User: Which surface of this cupin domain-containing protein from Shewanella does the antibody Fv cover?

Target: MFRWFGYLPEGQWYDQTQHEWVMLLKGEVTLEFEQGDSVTLTPGDYLTIVPHQKHRVASTSKSSETLWLAVFYD

Starting design: VH: EVQLVESGGGLIQPGGSLRLSCVVSGFTISNYSTSWIRQAPGKGLEWVSVIQIQGIIKYADSVKGRFTISRDSSQNTLYLQMNSLRAEDTAVYYCARMSSDSPAWGQGTLVTVSS VL: DIQMTQSPSPLSASVGDRVTITCQASQDIENYLNWYQQKPGKAPKLLIHDADTLQAGVPSRFSGSGSGTDFTFTISSLQPEDIATYYCQQSIRHPWTFGGGTKVEIK

In silico complex, binder last:
């Protein structure tokens, strides 16, 4: 499954109910987590976001589109 | 109490290799991004590398292909393998957790690359 | 890479003076800007994160402001213990980059 997401202003968080495995395919993104460190992804990087792990996009590449592959599971 | 303690610095000739270690306590190393930052004598700070959560690694261009960051979660230890060392790699090397809510830095280990 | 240009360097001031250090980023870094203090022979210490938020235990005479590309660090009344080199650092994108540093000295 492909999913695009932008970033939210500081203090606005995504909070989803499923596990999400996500890989960056194009662009660059920095994710912020409500608890824990930020992480910067470039193409080929991947991570898992567990249910209710609040996160937001802090930044994306300004010169290219951002493309994600996301897999959601229970 | 959070602590980071670097070791493995020393004098090495150009082209040589060293492995730096950073033993951490007070947190689980895999739950935080942990970086190597270096400072040449009398100079400013330069970020070298980070291993982020879930093992996502980044390097400064000046060290790509020569340095390898890694960690051992069972020993709560960060490593920097430095190969093909050059005179410009001479610096105090710090390991650091640079998260804004809980920053912590070690006191550094000196690496000198000289003939 | 995002370049950080810091001024002045060096800086001399008297005890009680207001000290201002500026930092300019080559690209928009929003508010992802940190200020560090480093005393000789010591590791850097984070004073301010996210441009204007003081770390716990940092005296209120320290402050930061700015967003985008232009940032300011201020010591409202310089104290003898504030002799150090100060660095800005952007945290929006790897490679994380530091300013060249501002060495603050007492006249």
């Amino acid at each position: 499954m492909f999913r695009w997401f932008g970033y939210l202003p500081e203090g606005q968080w995504y909070d989803q109910t499923q596990h999400e495995w996500v890989m960056l395919l194009k662009g660059e993104v920095t994710l912020e987590f409500e608890q824990g460190d930020s992480v910067t992804l470039t193409p080929g990087d991947y991570l898992t976001i567990v249910p209710h792990q609040k996160h937001r996009v802090a930044s994306t590449s300004k010169s290219s589109e951002t493309l994600w592959l996301a897999v959601f599971y229970d | 109490e959070v602590q980071l303690v670097e070791s493995g610095g020393g004098l090495i000739q150009p082209g040589g290799s060293l492995r730096l270690s950073c033993v951490v306590s007070g947190f689980t190393i895999s739950n935080y991004s942990t970086s190597w930052i270096r400072q040449a004598p009398g100079k400013g700070l330069e970020w070298v590398s980070v291993i982020q959560i879930q093992g996502i690694i980044k390097y400064a261009d000046s060290v790509k292909g020569r340095f390898t960051i890694s960690r051992d979660s069972s020993q709560n230890t960060l490593y920097l393998q430095m190969n093909s060392l050059r005179a410009e790699d001479t610096a105090v090397y710090y390991c650091a957790r640079m998260s804004s809510d809980s920053p912590a830095w070690g006191q550094g280990t000196l690496v000198t690359v000289s003939s | 890479d995002i370049q950080m240009t810091q001024s002045p360097s060096p800086l001399s001031a008297s005890v009680g003076d207001r000290v201002t250090i500026t930092c300019q980023a080559s690209q928009d870094i929003e508010n992802y800007l940190n200020w560090y203090q480093q005393k000789p022979g010591k590791a850097p210490k984070l004073l301010i994160h996210d441009a204007d938020t003081l770390q716990a235990g940092v005296p209120s005479r320290f402050s930061g402001s700015g967003s985008g590309t232009d940032f300011t660090f201020t010591i409202s009344s310089l104290q003898p213990e504030d002799i150090a080199t100060y660095y800005c650092q952007q945290s929006i994108r790897h490679p994380w980059t530091f300013g060249g540093g501002t060495k603050v000295e007492i006249k």

Model: It covers several strands and their adjoining loops. The heavy chain meets a hydrophobic patch of target Phe33, Val39, Leu41 and Leu47, flanked by acidic Asp37 and Asp45. The light chain reaches target Glu28 and Thr60.

All structures and outcomes here are computed, and none is confirmed by experiment. Numbering runs sequentially along each chain. I label binder residues heavy or light, so unlabelled residues are the target's. Each design is compared with the incumbent, the best so far.

User: Where does light I92Q fall: stronger binder, weaker binder or no change?

Model: No change is predicted. Light Ile92, in CDR-L3, only grazes Thr30 and Ser59, and glutamine grazes just Thr30. With so little contact, polarity probably matters little here. The starting design remains the incumbent.

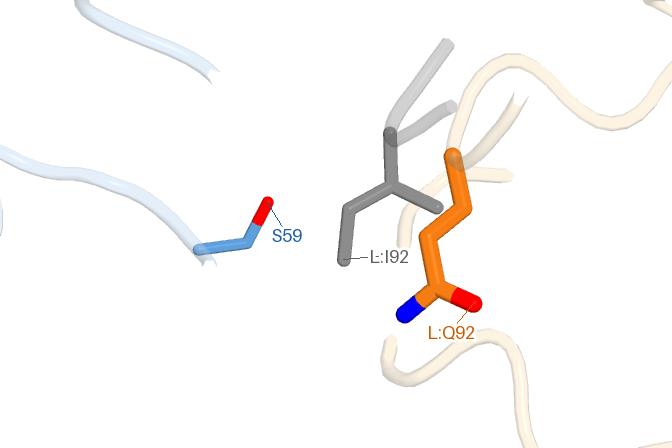
Light I92Q near Ser59, with the old side chain gray, the new one orange and target residues blue. Throughout, dashed lines are the polar contacts of just the one model drawn; a bond that most other predictions lack is treated as absent in the text.

User: Does heavy Q54K/light R93L strengthen or weaken the complex?

Model: It weakens the predicted complex greatly and is dropped. Heavy Gln54, in CDR-H2, rests against Leu47 and Thr48 and hydrogen-bonds to the Thr48 backbone. Light Arg93, in CDR-L3, lies against Glu28 and bonds to the Thr60 backbone. The mutant cannot be placed reliably. Lost backbone bonds may be responsible, but neither mutation can be singled out.

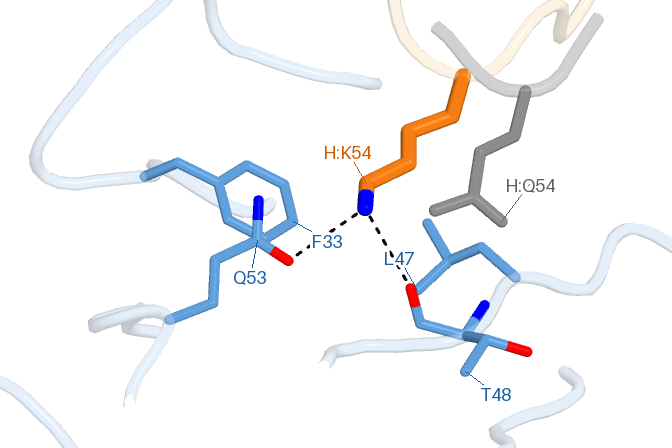
Heavy Q54K with target Phe33, Leu47, Thr48 and Gln53.

User: Should we expect light Y32H/R93S to improve the binder?

Model: Yes, improvement is expected, and this becomes the incumbent. In CDR-L1, light Tyr32 skims Glu32 and Ala58, whereas histidine skims Ser59. Light Ser93 gives up arginine's bond to Thr60 and only brushes Glu28. Meanwhile, light His94 gains a backbone hydrogen bond to Glu28 and contact with Thr40, though heavy Ser99 loses its bond to Asp37. Smaller side chains may let CDR-L3 settle differently, but the credit belongs to the pair.

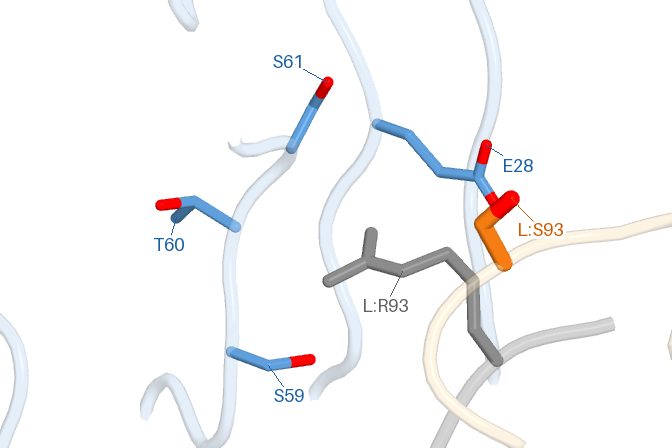
Light R93S with target Glu28, Ser59, Thr60 and Ser61.

User: Is heavy Q52R a stronger binder, a weaker one or unchanged?

Model: Much weaker, by prediction, so glutamine stays. Heavy Gln52, in CDR-H2, sits against Val39 and hydrogen-bonds to the Thr40 backbone. With arginine, no dependable pose emerges. A longer, charged side chain probably cannot fit where the neutral amide meets the strand.

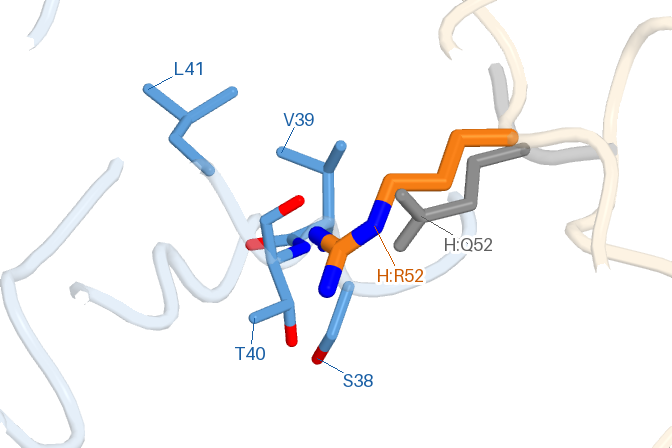
Heavy Q52R laid onto the incumbent's pose, with target Ser38, Val39, Thr40 and Leu41.

User: Does heavy Y32H/I56M tighten or loosen the complex?

Model: It loosens the modelled complex sharply and is discarded. Heavy Tyr32, in CDR-H1, leans on Asp37, while heavy Ile56, in CDR-H2, covers Val39, Asp45 and Leu47. The mutant's placement is too uncertain to read contacts from. Either the smaller ring or the flexible, unbranched methionine could spoil the fit.

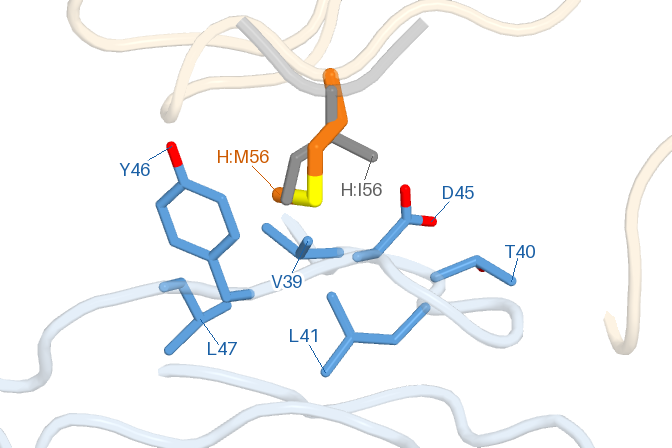
Heavy I56M with target Val39, Leu41, Asp45 and Leu47.

User: Would heavy K58R/light E30D be an improvement?

Model: No, expect no meaningful change, so the incumbent stands. Arginine keeps the contact and hydrogen bond that heavy Lys58, in CDR-H2, makes with Thr42, but loses the Asp45 salt bridge. Light Asp30, in CDR-L1, keeps glutamate's salt bridge to Lys62 without lying as snugly against it. Heavy Ile56 also leaves Leu47. Both mutations preserve charge, which may be why these losses are tolerated.

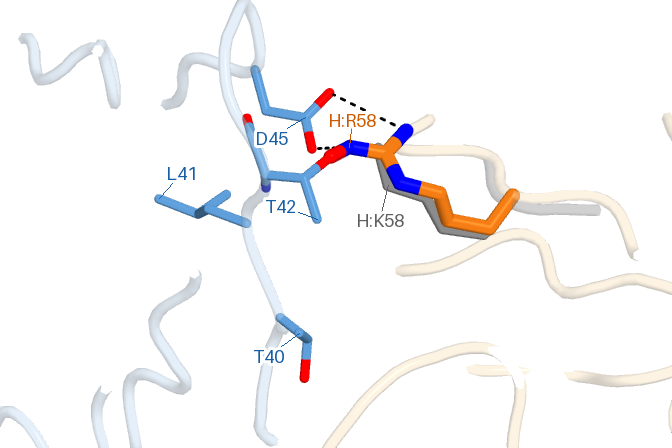
Heavy K58R with target Thr40, Leu41, Thr42 and Asp45.

User: How would you sort heavy I53F/light I92Q: stronger, weaker or the same?

Model: It is predicted to be weaker and is not kept. Heavy Ile53, in CDR-H2, nestles against Phe33 and Val39, and phenylalanine reaches Asp37 as well. Light Gln92 trades isoleucine's faint contacts for a bond to the Thr60 backbone. Heavy Ser33, Gln52 and Gln54 gain contacts, but heavy Gln54 loses its Thr48 backbone bond. The bulky ring may shift CDR-H2. It is the likelier cause, although light I92Q was neutral alone only in an earlier background.

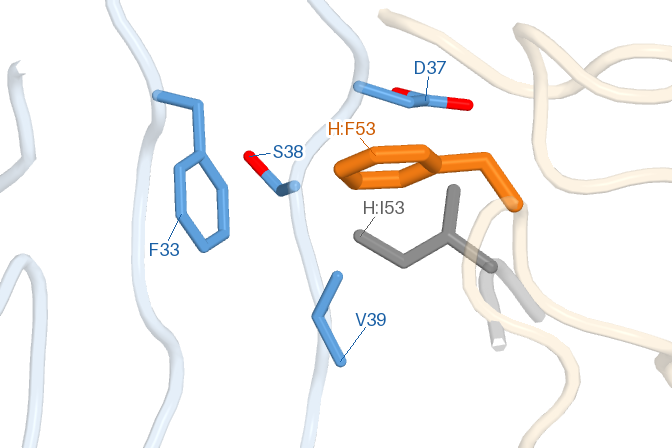
Heavy I53F with target Phe33, Asp37, Ser38 and Val39.

User: Does light Q27S strengthen or weaken binding?

Model: Neither, in the predictions, and it is left out. Neither glutamine nor serine at this CDR-L1 position holds a lasting contact with the target. Heavy Ser99 regains its bond to Asp37 without evident benefit.

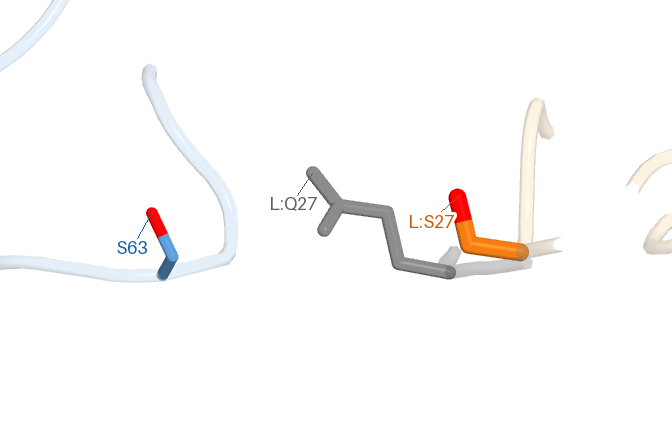
Light Q27S with target Ser63.

User: If we introduce light H94V, should the binder improve?

Model: Yes, a gain is expected, making this the incumbent. Valine keeps the Glu28 hydrogen bond, which uses the binder's backbone. It gives up histidine's contact with Thr40, which its CDR-L3 neighbour light Trp96 takes over. The compact side chain plausibly makes room for that larger ring.

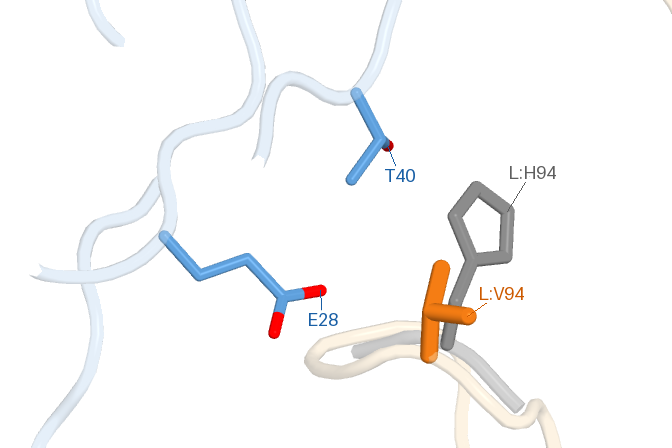
Light H94V with target Glu28 and Thr40.

User: Stronger, weaker or unchanged for heavy S33R/light S93D?

Model: It is a stronger binder by prediction, and both mutations carry forward. Heavy Arg33, in CDR-H1, keeps serine's backbone bond to Asp37, then stretches along Ser38 to hydrogen-bond with Thr40. Light Asp93 replaces serine's bond to Glu28 with one to Ser61 and touches both residues. The added contacts apparently outweigh placing an acid beside Glu28 and losing the salt bridge between light Asp28 and Lys62. This design cannot separate the two contributions.

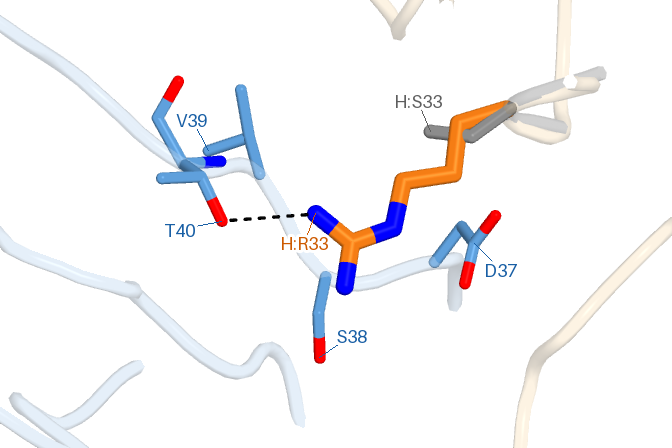
Heavy S33R with target Asp37, Ser38, Val39 and Thr40.

User: Is the complex firmer or weaker with light I92L/W96R?

Model: The modelled complex is weaker, so the incumbent holds. Light Ile92 now rests on Thr60, and leucine moves to Ser61, which light Asp93 no longer sits against. Light Arg96 swaps tryptophan's broad contact with Thr40 for a hydrogen bond, while light Val94 also meets Thr40. Losing the aromatic surface may be the cost, but the shift at light 92 could contribute.

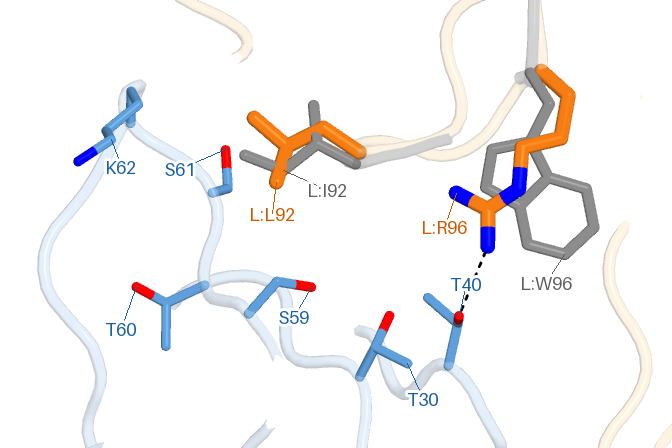
Light I92L/W96R with target Thr40, Thr60, Ser61 and Lys62.

User: Can we expect heavy R33N to help?

Model: No, expect a decline, so arginine stays. Asparagine keeps the backbone bond to Asp37, touches that residue and bonds to the Ser38 backbone, but loses Thr40. Heavy Tyr32, Gln52 and Ile56 lose contacts with Asp37, Thr40 and Val39 respectively, and heavy Asp101 approaches the like-charged Asp37. Gains by heavy Ile56 at Leu47 and heavy Ser99 at Asp37 do not compensate. Arginine's reach seems to matter.

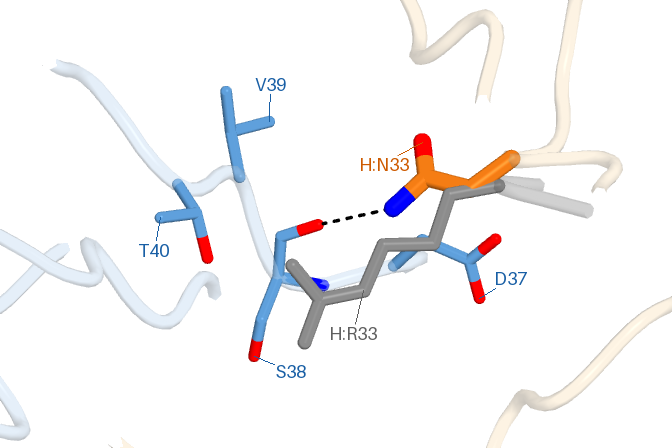
Heavy R33N with target Asp37, Ser38, Val39 and Thr40.

User: Which bin takes heavy S100P: stronger, weaker or no change?

Model: No change is predicted, and serine stays. Neither residue at this CDR-H3 position engages the target consistently, so proline's rigidity apparently has little to act on.

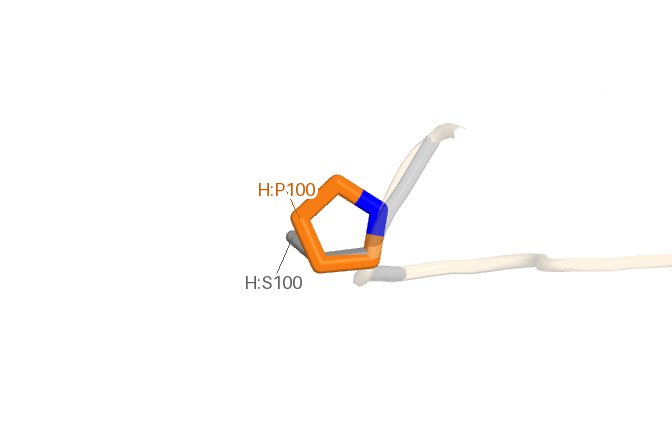
Heavy S100P, with no target residue close enough to draw.

User: Does heavy R33T strengthen or weaken the complex?

Model: It weakens the predicted complex severely and is rejected. Threonine keeps the backbone bond and touches Asp37, and heavy Ser99 bonds there too, but arginine's contacts with Ser38 and Thr40 vanish. Like asparagine, threonine is probably too short. Missing asparagine's Ser38 bond may add to the loss, though the contacts do not fully explain its size.

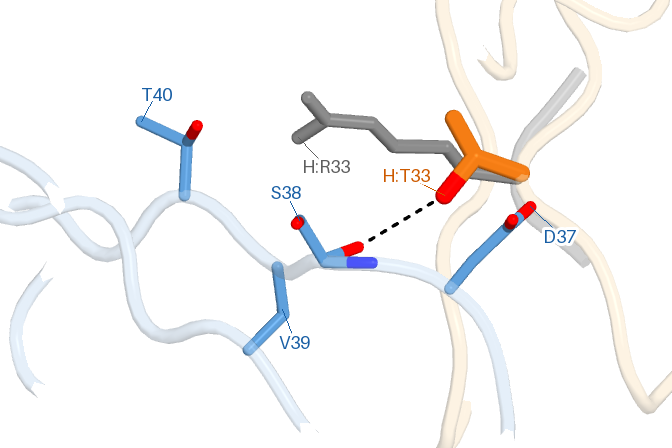
Heavy R33T with target Asp37, Ser38, Val39 and Thr40.

User: Should heavy N31L/light E30P improve the binder?

Model: No, expect about the same, and neither mutation is kept. Heavy 31, in CDR-H1, only grazes Asp37 as either asparagine or leucine. Light Pro30 still touches Lys62 but cannot form glutamate's salt bridge, suggesting that this charge pair contributes little.

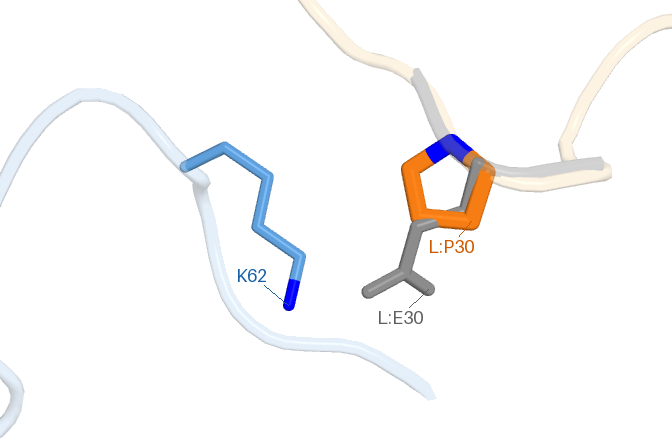
Light E30P with target Lys62.

User: Which design is best overall?

Model: The incumbent, carrying heavy S33R and light Y32H/R93D/H94V. It is predicted to bind far better than the start, with a confidently modelled interface.

Final design: VH: EVQLVESGGGLIQPGGSLRLSCVVSGFTISNYRTSWIRQAPGKGLEWVSVIQIQGIIKYADSVKGRFTISRDSSQNTLYLQMNSLRAEDTAVYYCARMSSDSPAWGQGTLVTVSS VL: DIQMTQSPSPLSASVGDRVTITCQASQDIENHLNWYQQKPGKAPKLLIHDADTLQAGVPSRFSGSGSGTDFTFTISSLQPEDIATYYCQQSIDVPWTFGGGTKVEIK

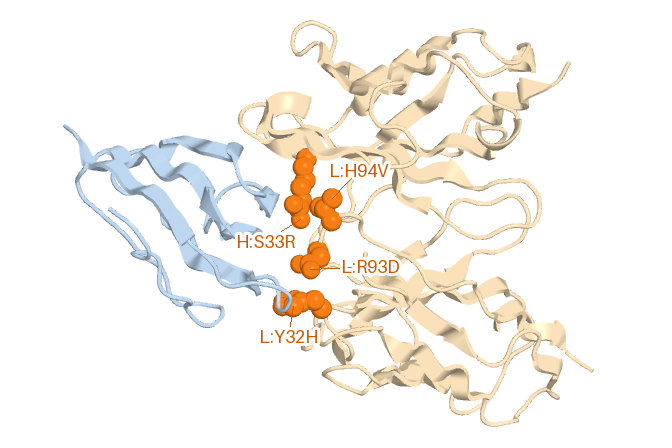
The final complex, with the target pale blue, the binder pale orange and side chains that differ from the start as orange spheres.

User: What does this target want from a binder?

Model: The predictions favor branched hydrophobic side chains, heavy Ile53 and Ile56, over the patch around Val39, with neutral amides at heavy Gln52 and Gln54 bonding to the Thr40 and Thr48 backbone. They favor a long arginine at heavy 33 that spans Asp37 to Thr40, beside aromatic heavy Tyr32. Heavy Lys58 meets Thr42 and Asp45, though its salt bridge seems dispensable.

In the light chain, they favor a compact Val94 with its backbone bonded to Glu28, and Trp96 against Thr40. Light His32 near Ser59 and light Asp93 bonded to Ser61 accompany gains, but only in paired mutations. Light 27 and 30 and heavy 31 and 100 appear tolerant.

The predictions argue against arginine at heavy 52 and asparagine or threonine at heavy 33. Heavy Q54K, I53F and I56M and light W96R also warrant caution, although each loses only alongside another mutation.